The target is a DUF6873 domain-containing protein from an Ignavibacteria bacterium, and the sequence used may represent a single domain. The site is made up of loops, and the binder is a nanobody (VHH).

Target sequence: MQIIIDAKMPRKAKEALKAFGNVIELETTGITYDAISGHPDIFFFNTSSRLIAAANLPHKYFKILDEKKIKYVSGNSPVGMKYPDTARYNAASDGKYLIHRSDITDIEILNHSKDKEILNVSQGYCRCSLLTLEKDSFITSDVGISKSLKEKGLNVLYVSPEGILLQGFSHGFIGGTCGLWDGRVFFAGSLKYHNNGSEIKAFLHNLGYETIELYDGPLFDAGSILFLNDG

Starting nanobody: QVQLVESGGGLVQPGGSLRLSCAASGFTFSDYIMNWYRQVPGQGLEWVTSIDLRGTTYYADSVKGRFTVSRDNPKSTVSLQMNSLKPEDTGVYYCMAEIFRQPRYQHWGQGTQVTVSS

Computed backbone of the complex, before any changes:
Amino acid sequence: MQIIIDAKMPRKAKEALKAFGNVIELETTGITYDAISGHPDIFFFNTSSRLIAAANLPHKYFKILDEKKIKYVSGNSPVGMKYPDTARYNAASDGKYLIHRSDITDIEILNHSKDKEILNVSQGYCRCSLLTLEKDSFITSDVGISKSLKEKGLNVLYVSPEGILLQGFSHGFIGGTCGLWDGRVFFAGSLKYHNNGSEIKAFLHNLGYETIELYDGPLFDAGSILFLNDG
Amino acid sequence: QVQLVESGGGLVQPGGSLRLSCAASGFTFSDYIMNWYRQVPGQGLEWVTSIDLRGTTYYADSVKGRFTVSRDNPKSTVSLQMNSLKPEDTGVYYCMAEIFRQPRYQHWGQGTQVTVSS
Repeated sequence: MQIIIDAKMPRKAKEALKAFGNVIELETTGITYDAISGHPDIFFFNTSSRLIAAANLPHKYFKILDEKKIKYVSGNSPVGMKYPDTARYNAASDGKYLIHRSDITDIEILNHSKDKEILNVSQGYCRCSLLTLEKDSFITSDVGISKSLKEKGLNVLYVSPEGILLQGFSHGFIGGTCGLWDGRVFFAGSLKYHNNGSEIKAFLHNLGYETIELYDGPLFDAGSILFLNDG
Repeated sequence: QVQLVESGGGLVQPGGSLRLSCAASGFTFSDYIMNWYRQVPGQGLEWVTSIDLRGTTYYADSVKGRFTVSRDNPKSTVSLQMNSLKPEDTGVYYCMAEIFRQPRYQHWGQGTQVTVSS
């Protein structure tokens, strides 16, 4: 198990994750705002068959993917400083849906998601705002995404982004605080510090998920926690 | 009513300097990323610089070392000091305000002309 995380993730969270797999710390320079320079949901999109990696991902990370025998393809789009170039890989998916602003989605994501129903939304920032779950269920901190999914008859919990830490900004987003693996939702931080924390926990437990809170502190937007099987 | 008003543009010789200012009103300035863009003749809009809520600055490669962006949150202003100006810097400079990860709520100024010519 390979686990890609933002190098800025708190040290206690990094140590806790080592019990579940090999931790790879993502950091970049000169591509994005500092706060998101290590966010896996900006640079990667995982499909059932292959990892899609941004065209300008630093070469050392392509070497690590090769060494770990992770199946990947390089995307067509470079990540850049300004929207939409910050969001071309920030799609969200589950076994059934691909949720993104389809006119900005990197072509390799579309090519590797033909088995999914595309839910075209106006937001390019989807994975960072959204946790996709079983049974047509979702947690989101984006009001517009929440509205769009509810209009499709999907089971959506809206939660406030207030109190989520993101360096240099007023708040981060709920999707960036967590990752899903093996029936478990891992949070960078603890839900008790979030105003909707009890609601999140209840929603996840009702769907059969276990919650793992990586340290005792406010939720941290690390751009997701990316779990990859070894090749 | 949201407003962004740029000022300080003009005609300057190559190697000269100008200081642009953008006065903002109608929103909580300290919650916004402030940006400068320019429209160069015969090209589309080009991102020039950004300054985030904590004052961290980011520059396009073409202006690094020559341009300095700053913000004054109590006065709701963002400024662009432009030094060592080149003819390639000629264009209309726009101030833009946005909330992080909410690009549909961008606010744009009317622009100010900068002309670098011998």

Residues are numbered sequentially along each chain, without an antibody numbering scheme. The site includes target Tyr33, Asp34, Ile36, Met81 through Tyr83, Tyr125 and the loop from Leu166 to Phe173. All interfaces are generated by a model, and effects on binding are predicted by scoring them, not measured. Each candidate is made from and compared with the template, the best design so far.

The first candidate changes Tyr58 to Phe and Phe100 to Ile. Tyr58, in CDR2, rests against target Tyr33 and Met81 and hydrogen-bonds to the Asp34 backbone, while Phe100, in CDR3, sits among target Tyr33, Ile36, Leu166 and Phe169. The pair is predicted to be very harmful. The nanobody cannot be placed reliably, and the lost hydroxyl, the lost ring or both could be responsible.

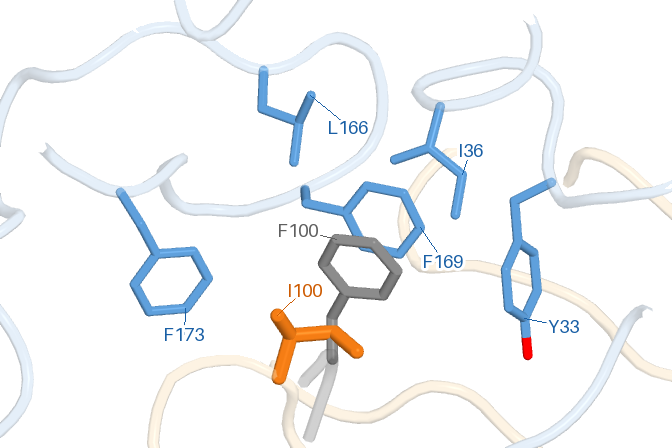
Phe100 to Ile, overlaid on the template pose, with the old side chain gray, the new one orange, and target Tyr33, Ile36, Leu166 and Phe169 blue. Here and below, any dashes link polar atoms that lie close in one sampled model; some don't hold up in repeat predictions, and the text doesn't count them.

Next, Phe100 to Met alters the same hydrophobic contact on its own. This candidate is far inferior by the score. Its binding mode is uncertain, suggesting that a flexible chain cannot stand in for the broad aromatic ring.

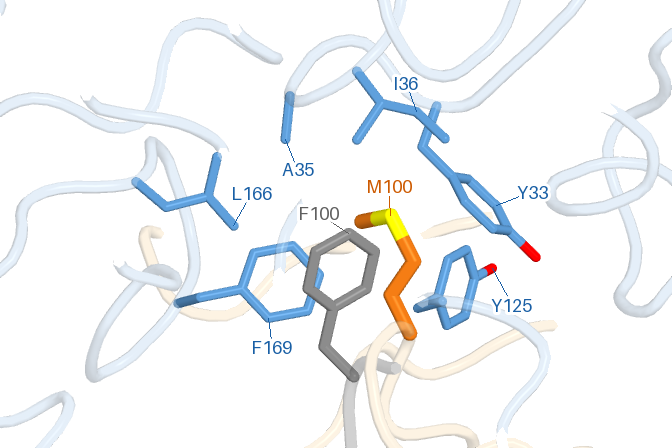
Phe100 to Met among target Tyr33, Ile36, Tyr125, Leu166 and Phe169.

Arg101 to Leu replaces a CDR3 residue that hydrogen-bonds to target His39, forms a salt bridge with Asp221 and lies along Tyr125, Cys128 and Phe173. The replacement is predicted to be harmful. Leucine keeps only Tyr125 and Phe173, and binder Asp52 loses target Phe169. The likely cost is giving up polar interactions without making new ones.

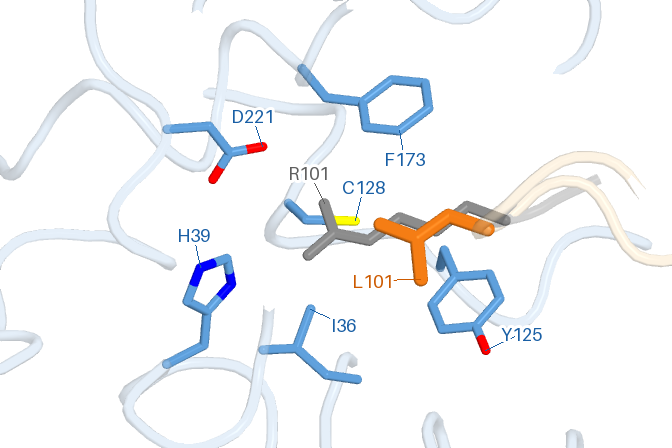
Arg101 to Leu near target His39, Tyr125, Cys128, Phe173 and Asp221.

Phe100 to Ala trims the side chain facing target Tyr33, Ile36, Leu166 and Phe169 to a methyl group. By the score, the result is much inferior. No dependable pose emerges, probably because the hydrophobic patch is left unfilled.

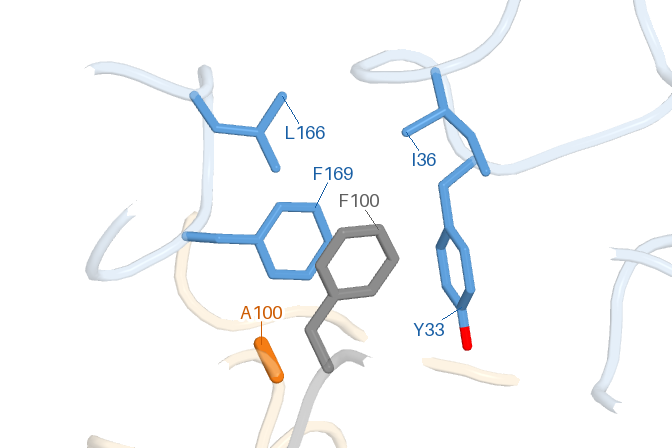
Phe100 to Ala, overlaid on the template pose, with target Tyr33, Ile36, Leu166 and Phe169.

Another candidate combines Arg54 to Leu with Arg104 to Asp. Arg54, in CDR2, contacts target Gln167 and Gly168, whereas Arg104, in CDR3, only grazes target Gln123. Together they are predicted to be very helpful, and this candidate becomes the template. Leu54 keeps the same partners, and Asp104 has no consistent one. The contacts do not explain the gain. A less flexible side chain at 54 or reduced positive charge may contribute, but neither replacement can be credited alone.

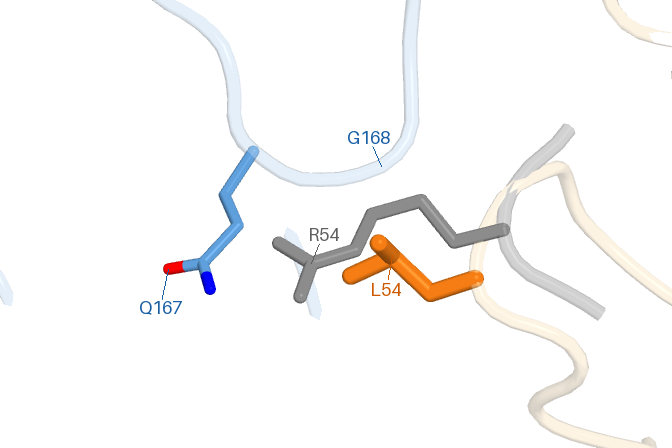
Arg54 to Leu beside target Gln167 and Gly168.

Asn35 to Trp changes a CDR1 residue that hydrogen-bonds to target Lys82. The candidate is far inferior to the new template by the score. The model finds no convincing arrangement, plausibly because the indole is too bulky and lacks the amide oxygen that can accept a bond from lysine.

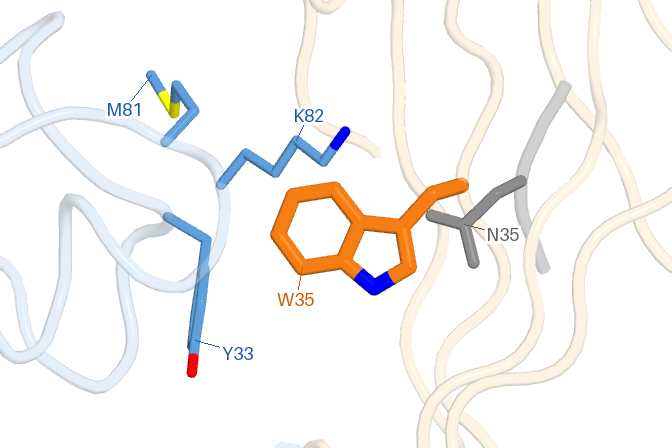
Asn35 to Trp near target Tyr33, Met81 and Lys82.

Ser50 to Asn is then paired with Arg101 to Met. Ser50, in CDR2, lightly brushes target Tyr33 and Lys82, while Arg101 contacts target Tyr125, Cys128 and Phe173 and pairs with Asp221. The combination is predicted to be strongly harmful. With the pose unresolved, crowding at 50 and an uncompensated loss of the salt bridge both remain possible causes.

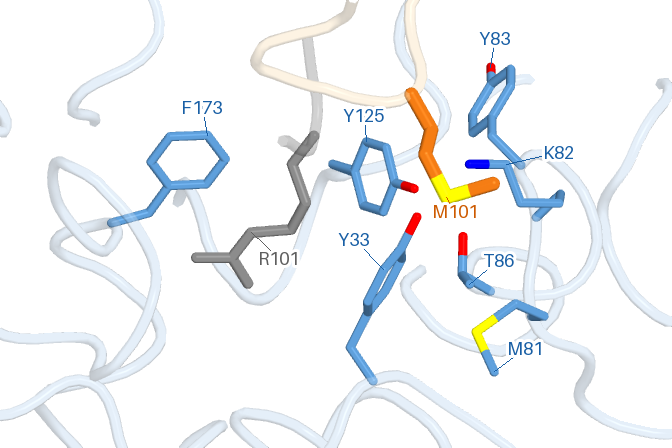
Arg101 to Met, overlaid on the template pose, with target residues including Tyr83, Tyr125 and Phe173.

Leu53 to Glu puts a charge on a CDR2 residue lying against target Gly168 and Phe169. By the score, this candidate is inferior. Glutamate retains Phe169 but loses Gly168, so its methylene groups may preserve some packing while its carboxylate suits the nonpolar surface poorly.

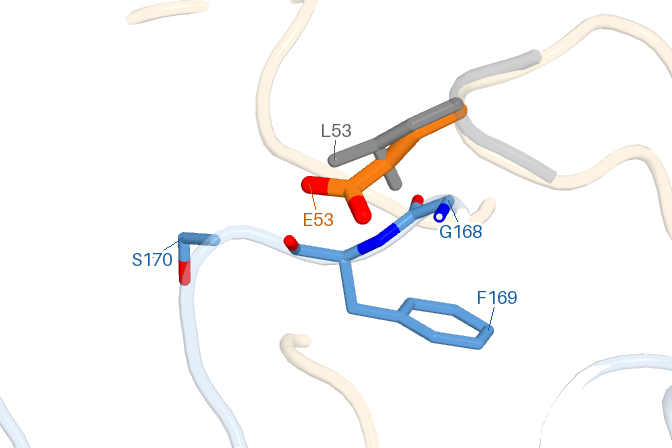
Leu53 to Glu beside target Gly168, Phe169 and Ser170.

Leu53 to Thr with Tyr58 to Ile alters both that loop contact and the tyrosine's hold on target Tyr33, Met81 and the Asp34 backbone. These replacements are predicted to be very harmful. No trustworthy placement results. Both new side chains are shorter and beta-branched and may fail to reach their partners, although their effects cannot be separated.

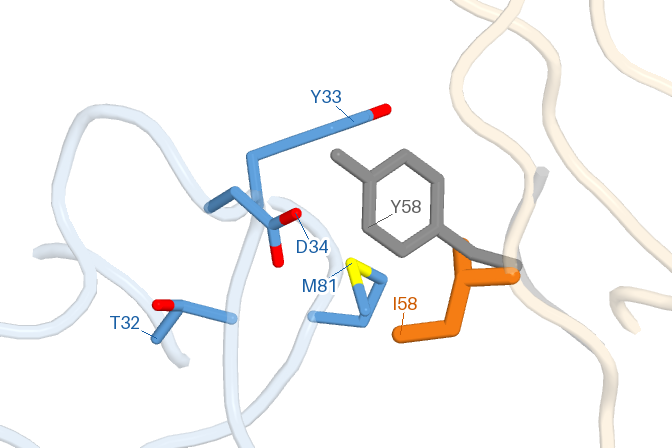
Tyr58 to Ile, overlaid on the template pose, with target Thr32, Tyr33, Asp34 and Met81.

Asp52 to Glu and Leu53 to Phe enlarge adjacent CDR2 residues, both touching target Phe169 and the leucine also touching Gly168. The score marks this candidate as far inferior. Glu52 makes only glancing contact with target Tyr33 and Phe169, and Phe53 keeps just Gly168. The larger pair apparently cannot settle against Phe169.

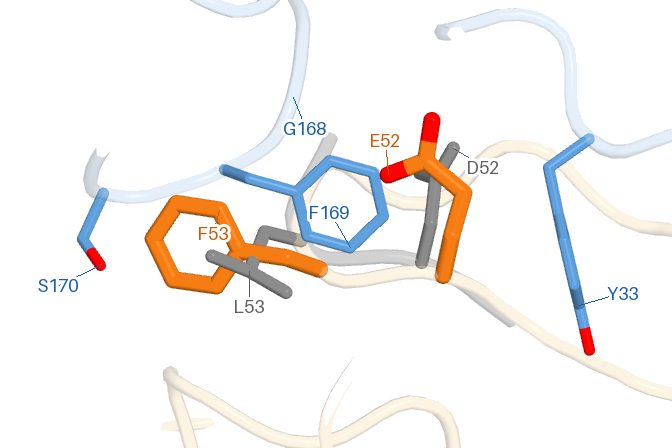
Asp52 to Glu and Leu53 to Phe near target Tyr33, Gly168, Phe169 and Ser170.

Arg101 to Thr shortens the side chain that runs past target Tyr125, Cys128 and Phe173 to Asp221. The replacement is predicted to be helpful and is carried into the template. Thr101 hydrogen-bonds to target His171 and nestles against His171, Gly172 and Phe173. Binder Leu53 gains a backbone-to-backbone hydrogen bond with target Gly168 and a contact with Ser170, and binder Phe100 reaches target Tyr125, although binder Asp52 loses Phe169. A closer fit along this target loop seems to outweigh the lost salt bridge.

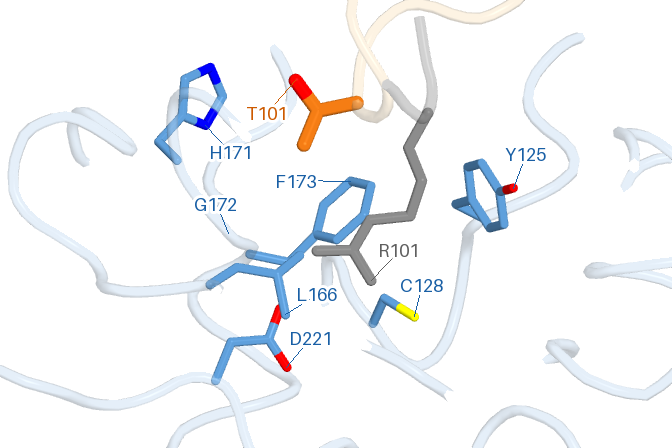
Arg101 to Thr with target Tyr125, Cys128, His171, Gly172, Phe173 and Asp221.

Leu53 to Phe is now combined with Asp104 to Tyr. Leu53 lies along target Gly168 through Ser170, and Asp104 only skims the target's Tyr83, Arg101 and Ser122. The candidate is much inferior by the score, and its orientation on the target is uncertain. A ring at 53 may fit poorly, but both candidates carrying it also contain another replacement.

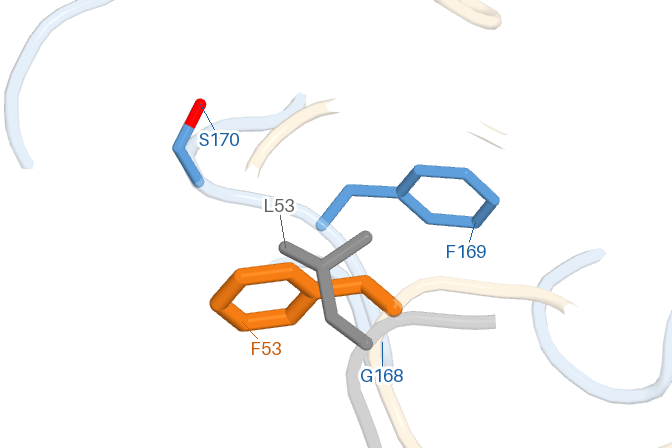
Leu53 to Phe beside target Gly168, Phe169 and Ser170.

Thr101 to Ser removes a methyl group from the residue engaging target His171, Gly172 and Phe173. This is predicted to be highly harmful. Serine touches only Phe173 and loses the hydrogen bond, and binder Ile33 parts from target Tyr33. The methyl probably both supplies packing and orients the hydroxyl.

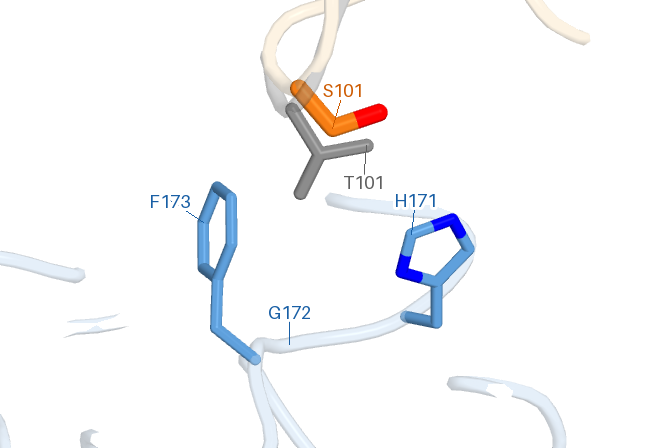
Thr101 to Ser with target His171, Gly172 and Phe173.

Thr101 to Ile keeps the branching at that same contact but exchanges the hydroxyl for an ethyl group. By the score it is far inferior, and the model cannot settle on a pose. Added bulk, lost hydrogen bonding or both may be the cause.

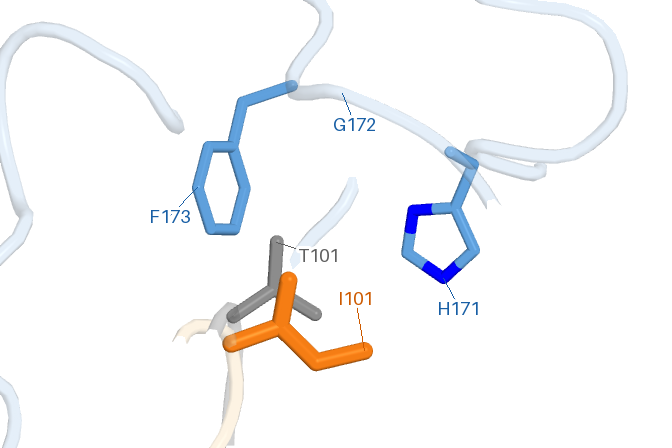
Thr101 to Ile with target His171, Gly172 and Phe173.

Leu53 to Ala truncates the residue that covers target Gly168, Phe169 and Ser170 and bonds to the Gly168 backbone. The replacement is predicted to be very harmful. Alanine scarcely reaches Gly168, and a new salt bridge between binder Asp104 and target Arg101 does not compensate. Leucine's packing likely holds the two backbones close enough to bond.

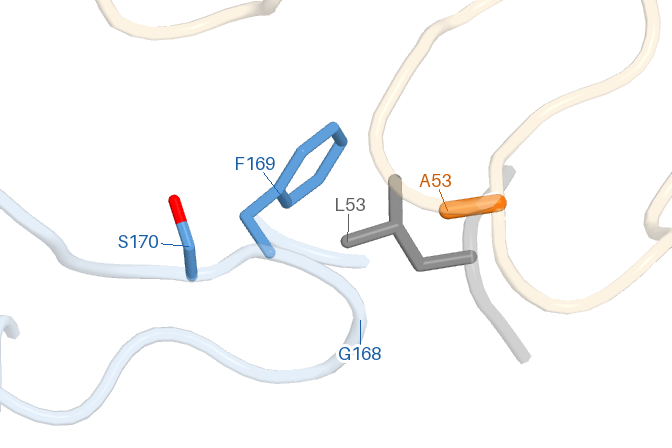
Leu53 to Ala beside target Gly168, Phe169 and Ser170.

The best design carries Arg54 to Leu, Arg101 to Thr and Arg104 to Asp. It is far superior to the starting nanobody by the score, and its interface is predicted with confidence.

Final nanobody: QVQLVESGGGLVQPGGSLRLSCAASGFTFSDYIMNWYRQVPGQGLEWVTSIDLLGTTYYADSVKGRFTVSRDNPKSTVSLQMNSLKPEDTGVYYCMAEIFTQPDYQHWGQGTQVTVSS

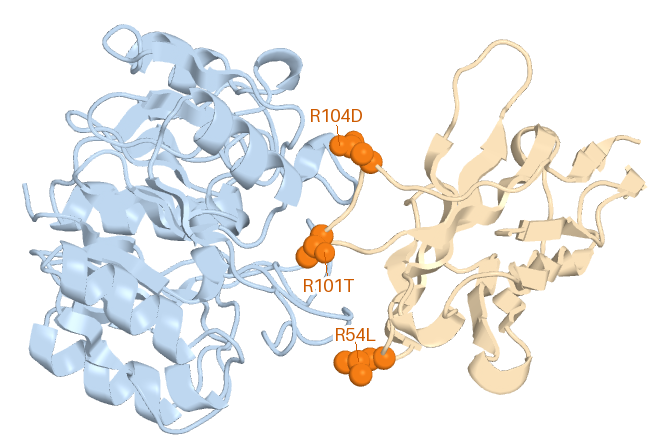
The final complex, with the target pale blue, the binder pale orange and side chains that differ from the start as orange spheres.

The predictions favor a binder that fits closely along the target loop from Leu166 to Phe173. They call for an aromatic Phe100 against target Ile36, Tyr125, Leu166, Phe169 and Phe173, an aliphatic Leu53 over target Gly168 through Ser170, and a Thr101 offering both hydroxyl and methyl near target His171. Binder Leu54 and Asp104 are favored as a pair over two arginines.

Elsewhere in the modelled interface, binder Asn35 and Glu98 provide polar partners for target Lys82, and binder Tyr58 bonds to the target Asp34 backbone. Binder Ile33, Trp47, Tyr58 and Pro103 add packing around target Tyr33, Met81 and Tyr83, although none is varied alone. The predictions disfavor nonaromatic residues at 100, a very small or acidic residue at 53, serine or a purely hydrophobic side chain at 101, a bulky ring at 35, and enlarging 52 and 53 together.